# A helical minibinder against GrpE

The target was GrpE from Bacillota: MNKETQPVEELEELNEEAGCQEANGDCQCETESEVIDETVELKQQIQDLKDQLLRNAAELENFKRRMNEERVREAKYRSQAVITNIIPAIDNFERALSSTVEDENTKTFLTGFKMIHTQLLEALKQEGVEVIKAEGVAFDPTVHQAVMQEAVEGVESGMVLQELQKGYKLKDRVIRPSMVKVSE

The starting minibinder was: SSEFEELLPYLKDFVKALIKLAAFKGEDPNEIADELAKRLMAGASPEQREAIREVFEEVLAEQEEEAAQ

The site lay mostly on GrpE's helices. A hydrophobic strip ran from Phe109 and Phe113, through Ile116 and Leu120, to Ile86 and Leu124. A loop from Thr100 to Asp103 flanked one end, and polar Gln126 and Glu127 flanked the other. The binder laid its first helix along this strip, with support from its second and third. Residues numbered up to 69 are the binder's, and all higher numbers are GrpE's.

Every structure and outcome here was a prediction, with no measured affinity behind it. Each design was built on, and compared with, the best one so far, called the template.

## The Phe109 patch and the nearby loop

The first design combined p.Phe4Thr, p.Leu11Thr and p.Leu40Trp. Phe4 had rested on Phe109, Leu11 on Phe113, and Leu40 on both, plus Gly112 and Ile116. It ranked worse than the starting binder. Trp40 added a hydrogen bond to the Phe109 backbone, but Glu3 let go of the target loop. Both threonines kept their partners, though their small, polar side chains probably covered the aromatic rings less well.

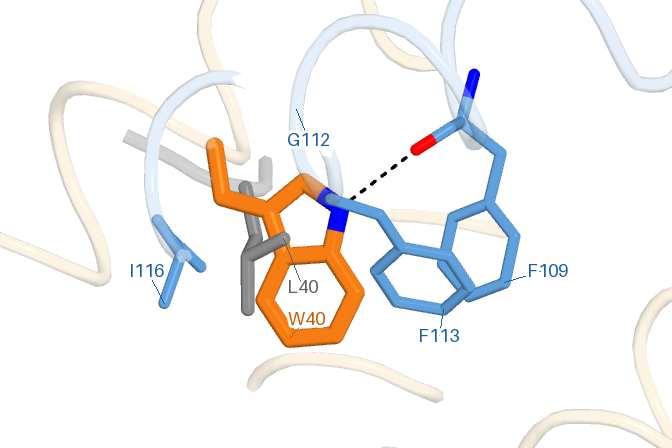
The p.Leu40Trp substitution beside Phe109, Gly112, Phe113 and Ile116, with the old side chain gray, the new one orange and target residues blue. The close-ups each come from a single predicted structure, whose polar contacts are dashed; some don't hold up in repeat predictions, and the text doesn't count them.

Next came p.Glu3Asn and p.Asp13Trp. Glu3 had touched Val101 and hydrogen-bonded to the backbone of Glu102 and Asp103, while Asp13 only grazed Ala89. The pair was predicted to be deleterious. Asn3 shifted to Thr100 and the Val101 backbone, and Trp13 settled against Ala89 and Asn92. A bulky ring may have been poorly suited to this partly polar edge, but neither substitution was tested alone.

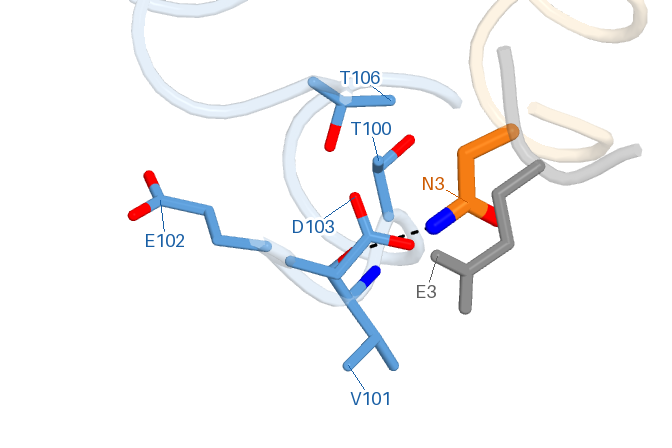
The p.Glu3Asn substitution by the target loop, Thr100 to Asp103, and Thr106.

## The middle of the strip and its far end

In the first helix, p.Phe14Thr replaced a ring lodged among Phe93, Ile116, His117 and Leu120. It came with p.Ser45Pro, at a binder loop position that had no steady contact. This design scored above the start and became the template. Thr14 touched only Phe113, which Tyr10 now also reached, while Pro45 met Asn105. A smaller residue may have let the helix seat differently, or proline may have stiffened the loop; the credit could not be divided.

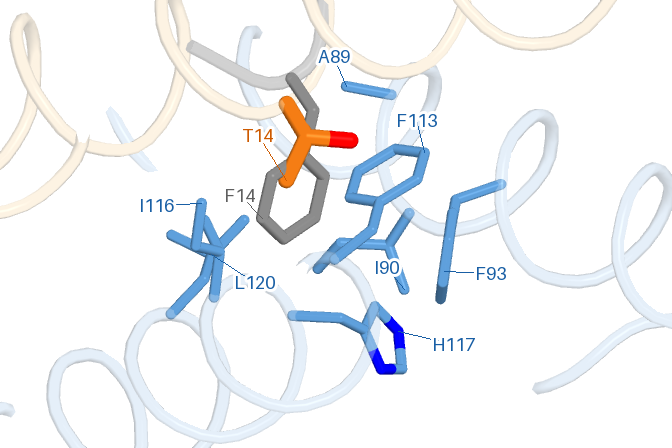
The p.Phe14Thr substitution among Phe93, Phe113, Ile116, His117 and Leu120.

The following design carried p.Leu11Met and p.Leu21Asn. Leu11 had lain against Phe109 and Phe113, and Leu21 against Ile86, Ala123 and Leu124. It ranked far worse. Met11 preserved both contacts, whereas Asn21 hardly reached its neighbors and Lys25 lost its hydrogen bond to Gln126. The likelier cause was the short, polar amide, which left a hydrophobic pocket poorly filled.

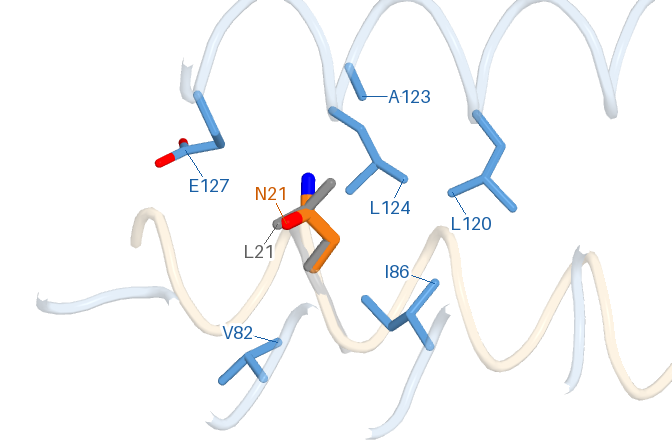
The p.Leu21Asn substitution facing Ile86, Ala123, Leu124 and Glu127.

The substitutions p.Leu7Ser, p.Thr14Met and p.Phe24Pro spanned the first helix. Leu7 had contacted Phe109, Thr14 had contacted Phe113, and Phe24 had covered Arg78, Ser79 and Val82. Together they were predicted to diminish binding sharply. Met14 reached Ile90, Phe93, His117 and Leu120, but Pro24 made no lasting contact and Glu3 left the loop. Serine offered little surface to Phe109 and Phe113, and proline, lacking a backbone NH, may have disturbed the helix.

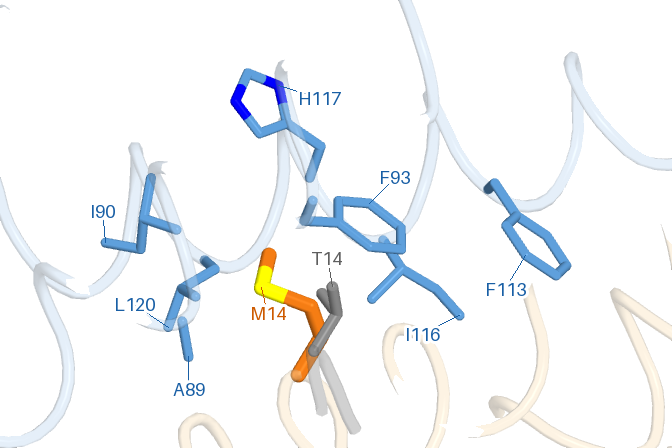
The p.Thr14Met substitution near Ile90, Phe93, Phe113, His117 and Leu120.

Another design paired p.Phe24Arg with p.Arg39Leu, replacing the ring over Arg78, Ser79 and Val82 and a hydrogen bond to Gln119. The combination was predicted to be neutral, so the template stayed. Arg24 retained only Val82, while Leu39 leaned on Met115 and Ile116. Either the ring was dispensable or the new hydrophobic packing offset its loss.

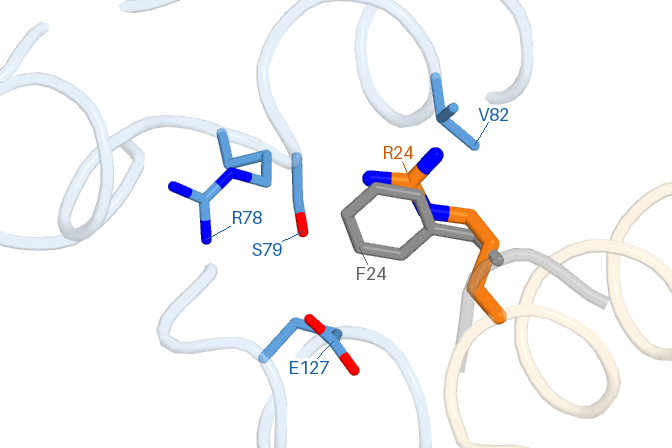
The p.Phe24Arg substitution beside Arg78, Ser79 and Val82.

## Around Phe109 and Thr106

With p.Asp13Gly and p.Leu40Phe, the changes fell on a residue skimming Ala89 and Asn92 and one touching Phe109, Gly112 and Ile116. The design ranked level with the template. Phe40 added Phe113, and Gly13 remained marginal. Glycine's lack of a side chain at target position 112 plausibly left room for the ring. Glu3 lost its loop hydrogen bonds, suggesting these were not essential.

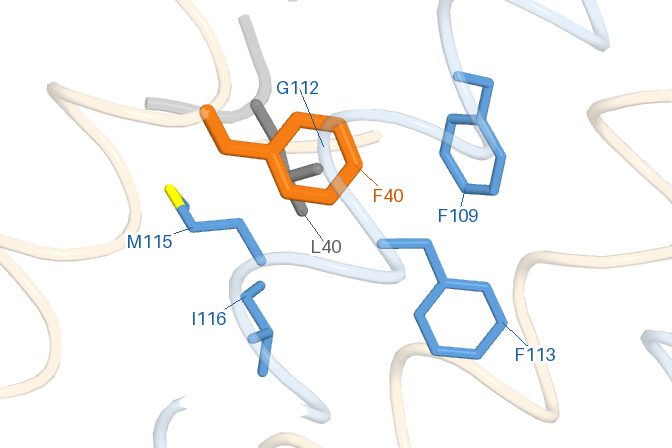
The p.Leu40Phe substitution over Phe109, Gly112, Phe113 and Ile116.

Then came p.Phe4Trp and p.Gln48His. Phe4 had rested on Thr106 and Phe109, with a backbone hydrogen bond to Thr106, and Gln48 had only brushed those two and Asn105. The design scored about the same. Trp4 reproduced the old contacts, while His48 hydrogen-bonded to Asn105 and met Phe109. Glu3 again released the loop, so gains and losses may have cancelled.

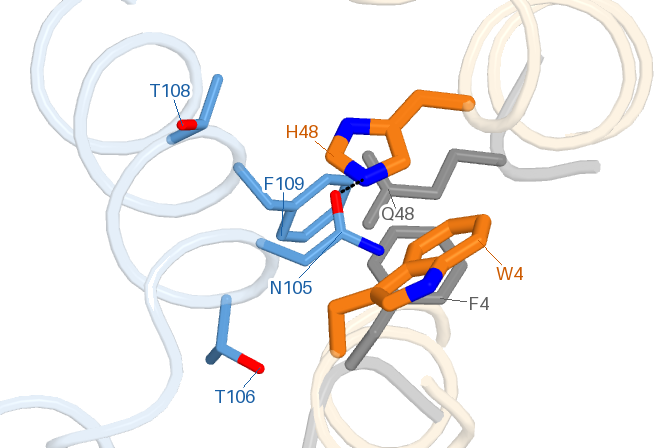
The p.Phe4Trp and p.Gln48His substitutions around Asn105, Thr106 and Phe109.

The next set was p.Glu3Leu, p.Asp13Asn and p.Thr14Ser. Glu3 had held the loop and touched Thr106, Asp13 had skimmed Ala89 and Asn92, and Thr14 had met Phe113. The predicted effect was neutral. Leu3 lay against Thr100, Thr106 and Phe109, while Asn13 and Ser14 made only glancing contacts. Hydrophobic packing seemed able to replace hydrogen bonds at position 3, and position 14 needed little bulk.

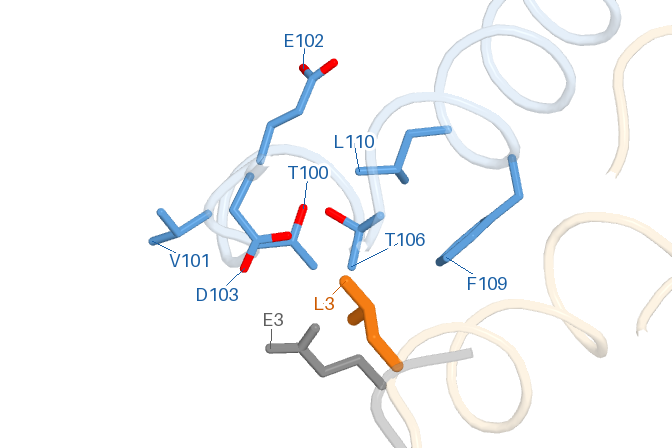
The p.Glu3Leu substitution near Thr100 to Asp103, Thr106 and Phe109.

## From Ile116 to Glu127

The substitutions p.Ala17Gly, p.Leu18Phe and p.Lys20Phe clustered together. Ala17 had sat on Ile86, Leu18 on Gln119 and Leu120, and Lys20 at the fringe of Val82. The ranking barely moved. Phe18 extended to Ile116, but Gly17 only grazed the target, Phe20 found no steady partner, and Lys25 lost its bond to Gln126. Extra hydrophobic surface at one position may simply have balanced these losses.

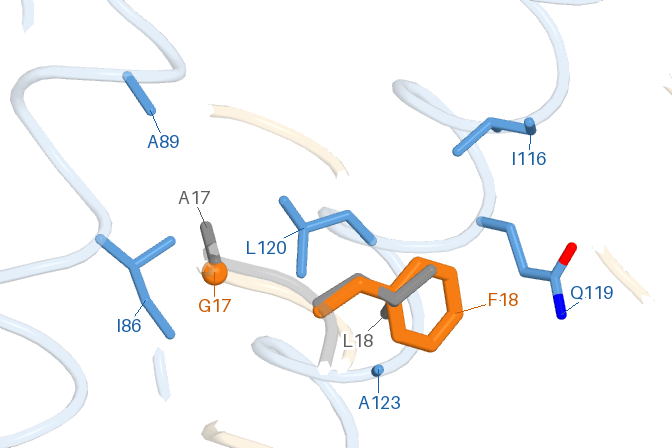
The p.Leu18Phe and p.Ala17Gly substitutions opposite Ile86, Ile116, Gln119 and Leu120.

Next were p.Leu11Phe, p.Lys25Arg and p.Arg39Met. Leu11 had touched Phe109 and Phe113, Lys25 had bonded to Gln126 and lain against Glu127, and Arg39 had bonded to Gln119. The trio was predicted to boost binding and was carried forward as the new template. Phe11 added Ile116, and Met39 covered Met115 and Ile116. Arg25 kept the Gln126 bond and formed a salt bridge with Glu127, as its guanidinium group can serve several partners. Each change suited the local chemistry, though none was isolated.

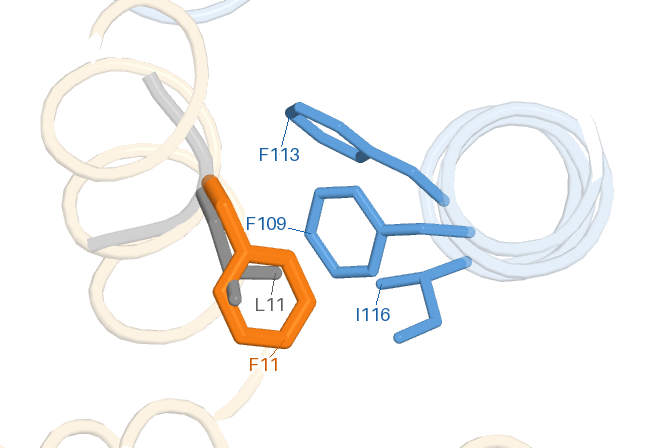
The p.Leu11Phe substitution against Phe109, Phe113 and Ile116.

On this template, p.Asp13Glu lengthened a residue that hardly met Ala89, and p.Leu21Glu replaced the one nestled among Ile86, Ala123 and Leu124. The design scored below the template. Glu13 gained a hydrogen bond to Asn92, but Glu21 kept only Ile86 and brought negative charge close to Glu127. Arg25 lost both its hydrogen bond and its salt bridge. As with asparagine, a polar group probably fitted this pocket badly.

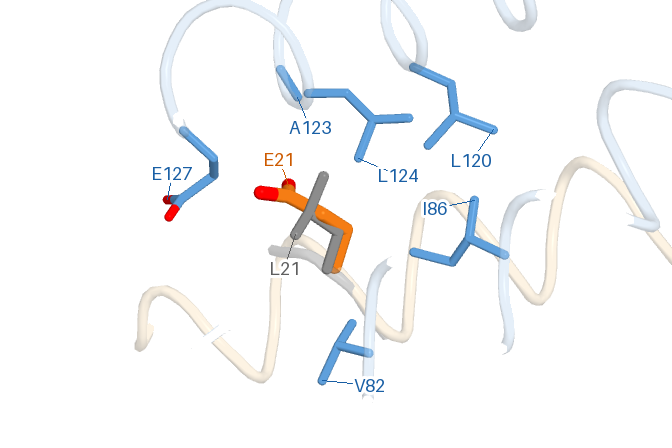
The p.Leu21Glu substitution near Ile86, Ala123, Leu124 and Glu127.

## Along the first helix and the binder's loop

The substitution p.Tyr10Pro came with p.Ala44Leu and p.Gln48Met. Tyr10 had spanned Asn92, Ala96 and Phe113, Ala44 had no steady contact, and Gln48 had bonded to the Asn105 backbone. The design ranked neither better nor worse. Pro10 gave up Phe113, Met48 touched Asn105 without the bond, and Leu44 reached Thr108 and Phe109. That new packing may have compensated, but the contacts did not explain why a proline within the helix was tolerated.

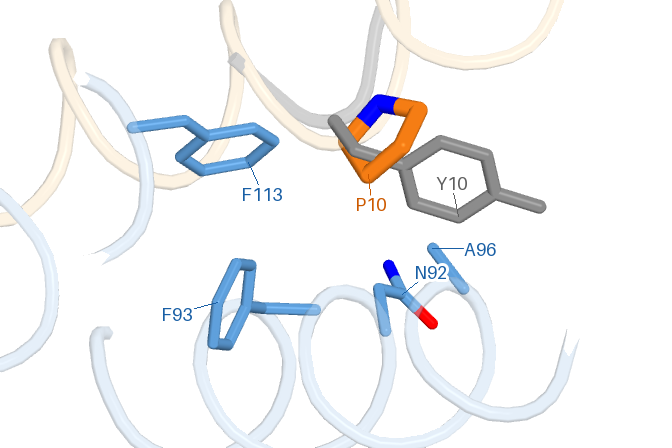
The p.Tyr10Pro substitution beside Asn92, Phe93, Ala96 and Phe113.

Another design joined p.Ser1Gln, p.Leu7Ser and p.Phe24Gln. Ser1 had hydrogen-bonded to Thr106, Leu7 had rested on Phe109, and Phe24 on Arg78, Ser79 and Val82. It scored far below the template, and its placement on GrpE was too uncertain for contacts to be read. Since arginine had been tolerated at position 24, losing Leu7 was the stronger suspect, although both Ser7 designs also lacked Phe24.

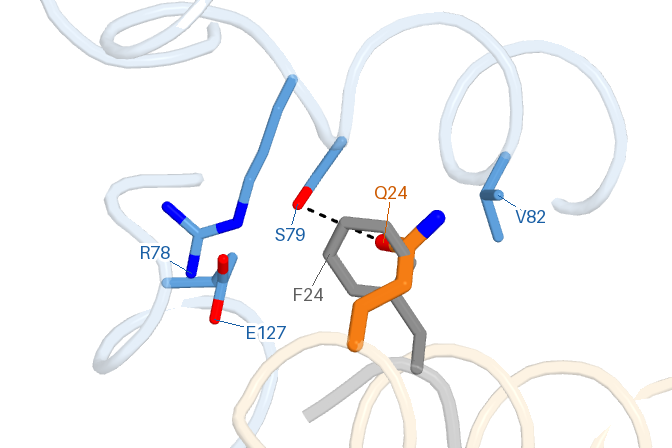
The p.Phe24Gln substitution, with Arg78, Ser79, Val82 and Glu127 drawn.

The substitutions p.Glu3Lys, p.Tyr10Asn and p.Gln48Ser altered the residues holding the target loop, the Asn92, Ala96 and Phe113 surface, and Asn105, respectively. They were predicted to be strongly deleterious. Lys3 lay on Thr106 and Phe109 instead of pairing with the acidic loop, Asn10 touched Phe93 and Ala96, and Ser48 had no steady partner. Phe11, Thr14 and Ala17 each lost a contact, suggesting that the helix had shifted. All three positions had tolerated nonpolar replacements, so the polar ones may have cost too much packing together.

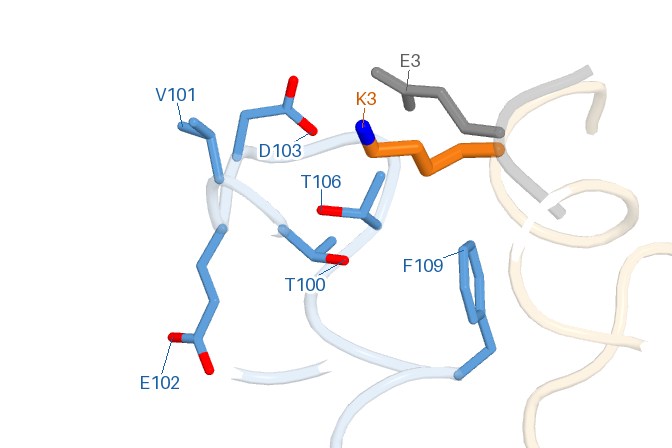
The p.Glu3Lys substitution near Val101, Glu102, Asp103, Thr106 and Phe109.

Two earlier substitutions returned as a pair, p.Leu18Phe and p.Ala44Leu. Leu18 had touched Gln119 and Leu120, while Ala44 had no regular partner. The design scored on a par with the template. Phe18 gained Ile116 and Leu44 gained Thr108 and Phe109, but Phe11 lost Ile116, Ala17 lost Leu120 and Gln48 lost its hydrogen bond. The added bulk apparently just redistributed the packing.

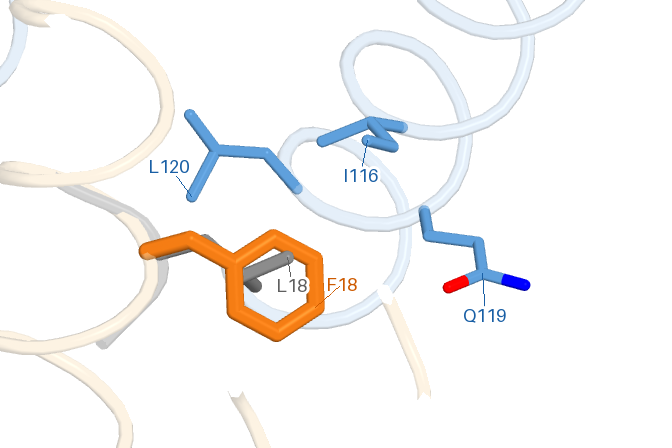
The p.Leu18Phe substitution against Ile116, Gln119 and Leu120.

## The whole interface

The best design carried p.Leu11Phe, p.Phe14Thr, p.Lys25Arg, p.Arg39Met and p.Ser45Pro. It ranked better than the start, with a confidently predicted interface.

Its sequence was: SSEFEELLPYFKDTVKALIKLAAFRGEDPNEIADELAKMLMAGAPPEQREAIREVFEEVLAEQEEEAAQ

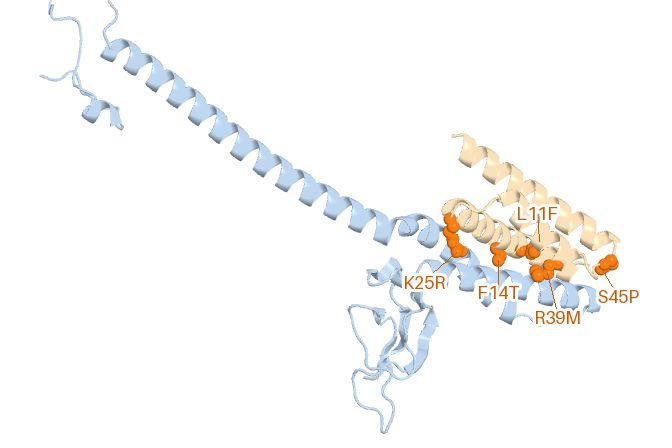
The final complex, with GrpE pale blue, the binder pale orange and side chains that differ from the start as orange spheres.

The predictions favored hydrophobic cover along GrpE's strip: Phe4, Leu7 and Ile52 on Phe109, an aromatic residue at 11 reaching Phe113 and Ile116, and Leu21 against Ile86, Ala123 and Leu124. Leu36, Met39 and Leu40 enclosed Ile116 from the second helix, and leucine or phenylalanine served at 18. The preferred combinations also had a small residue at 14, proline at 45, and arginine at 25 to engage Gln126 and Glu127.

They disfavored designs with serine at 7, a polar or acidic residue at 21, or several packing residues made polar at once. Extra bulk at 4, 18, 40 or 44 brought no net predicted gain. Because substitutions always came in groups, these preferences remained inferences about each position.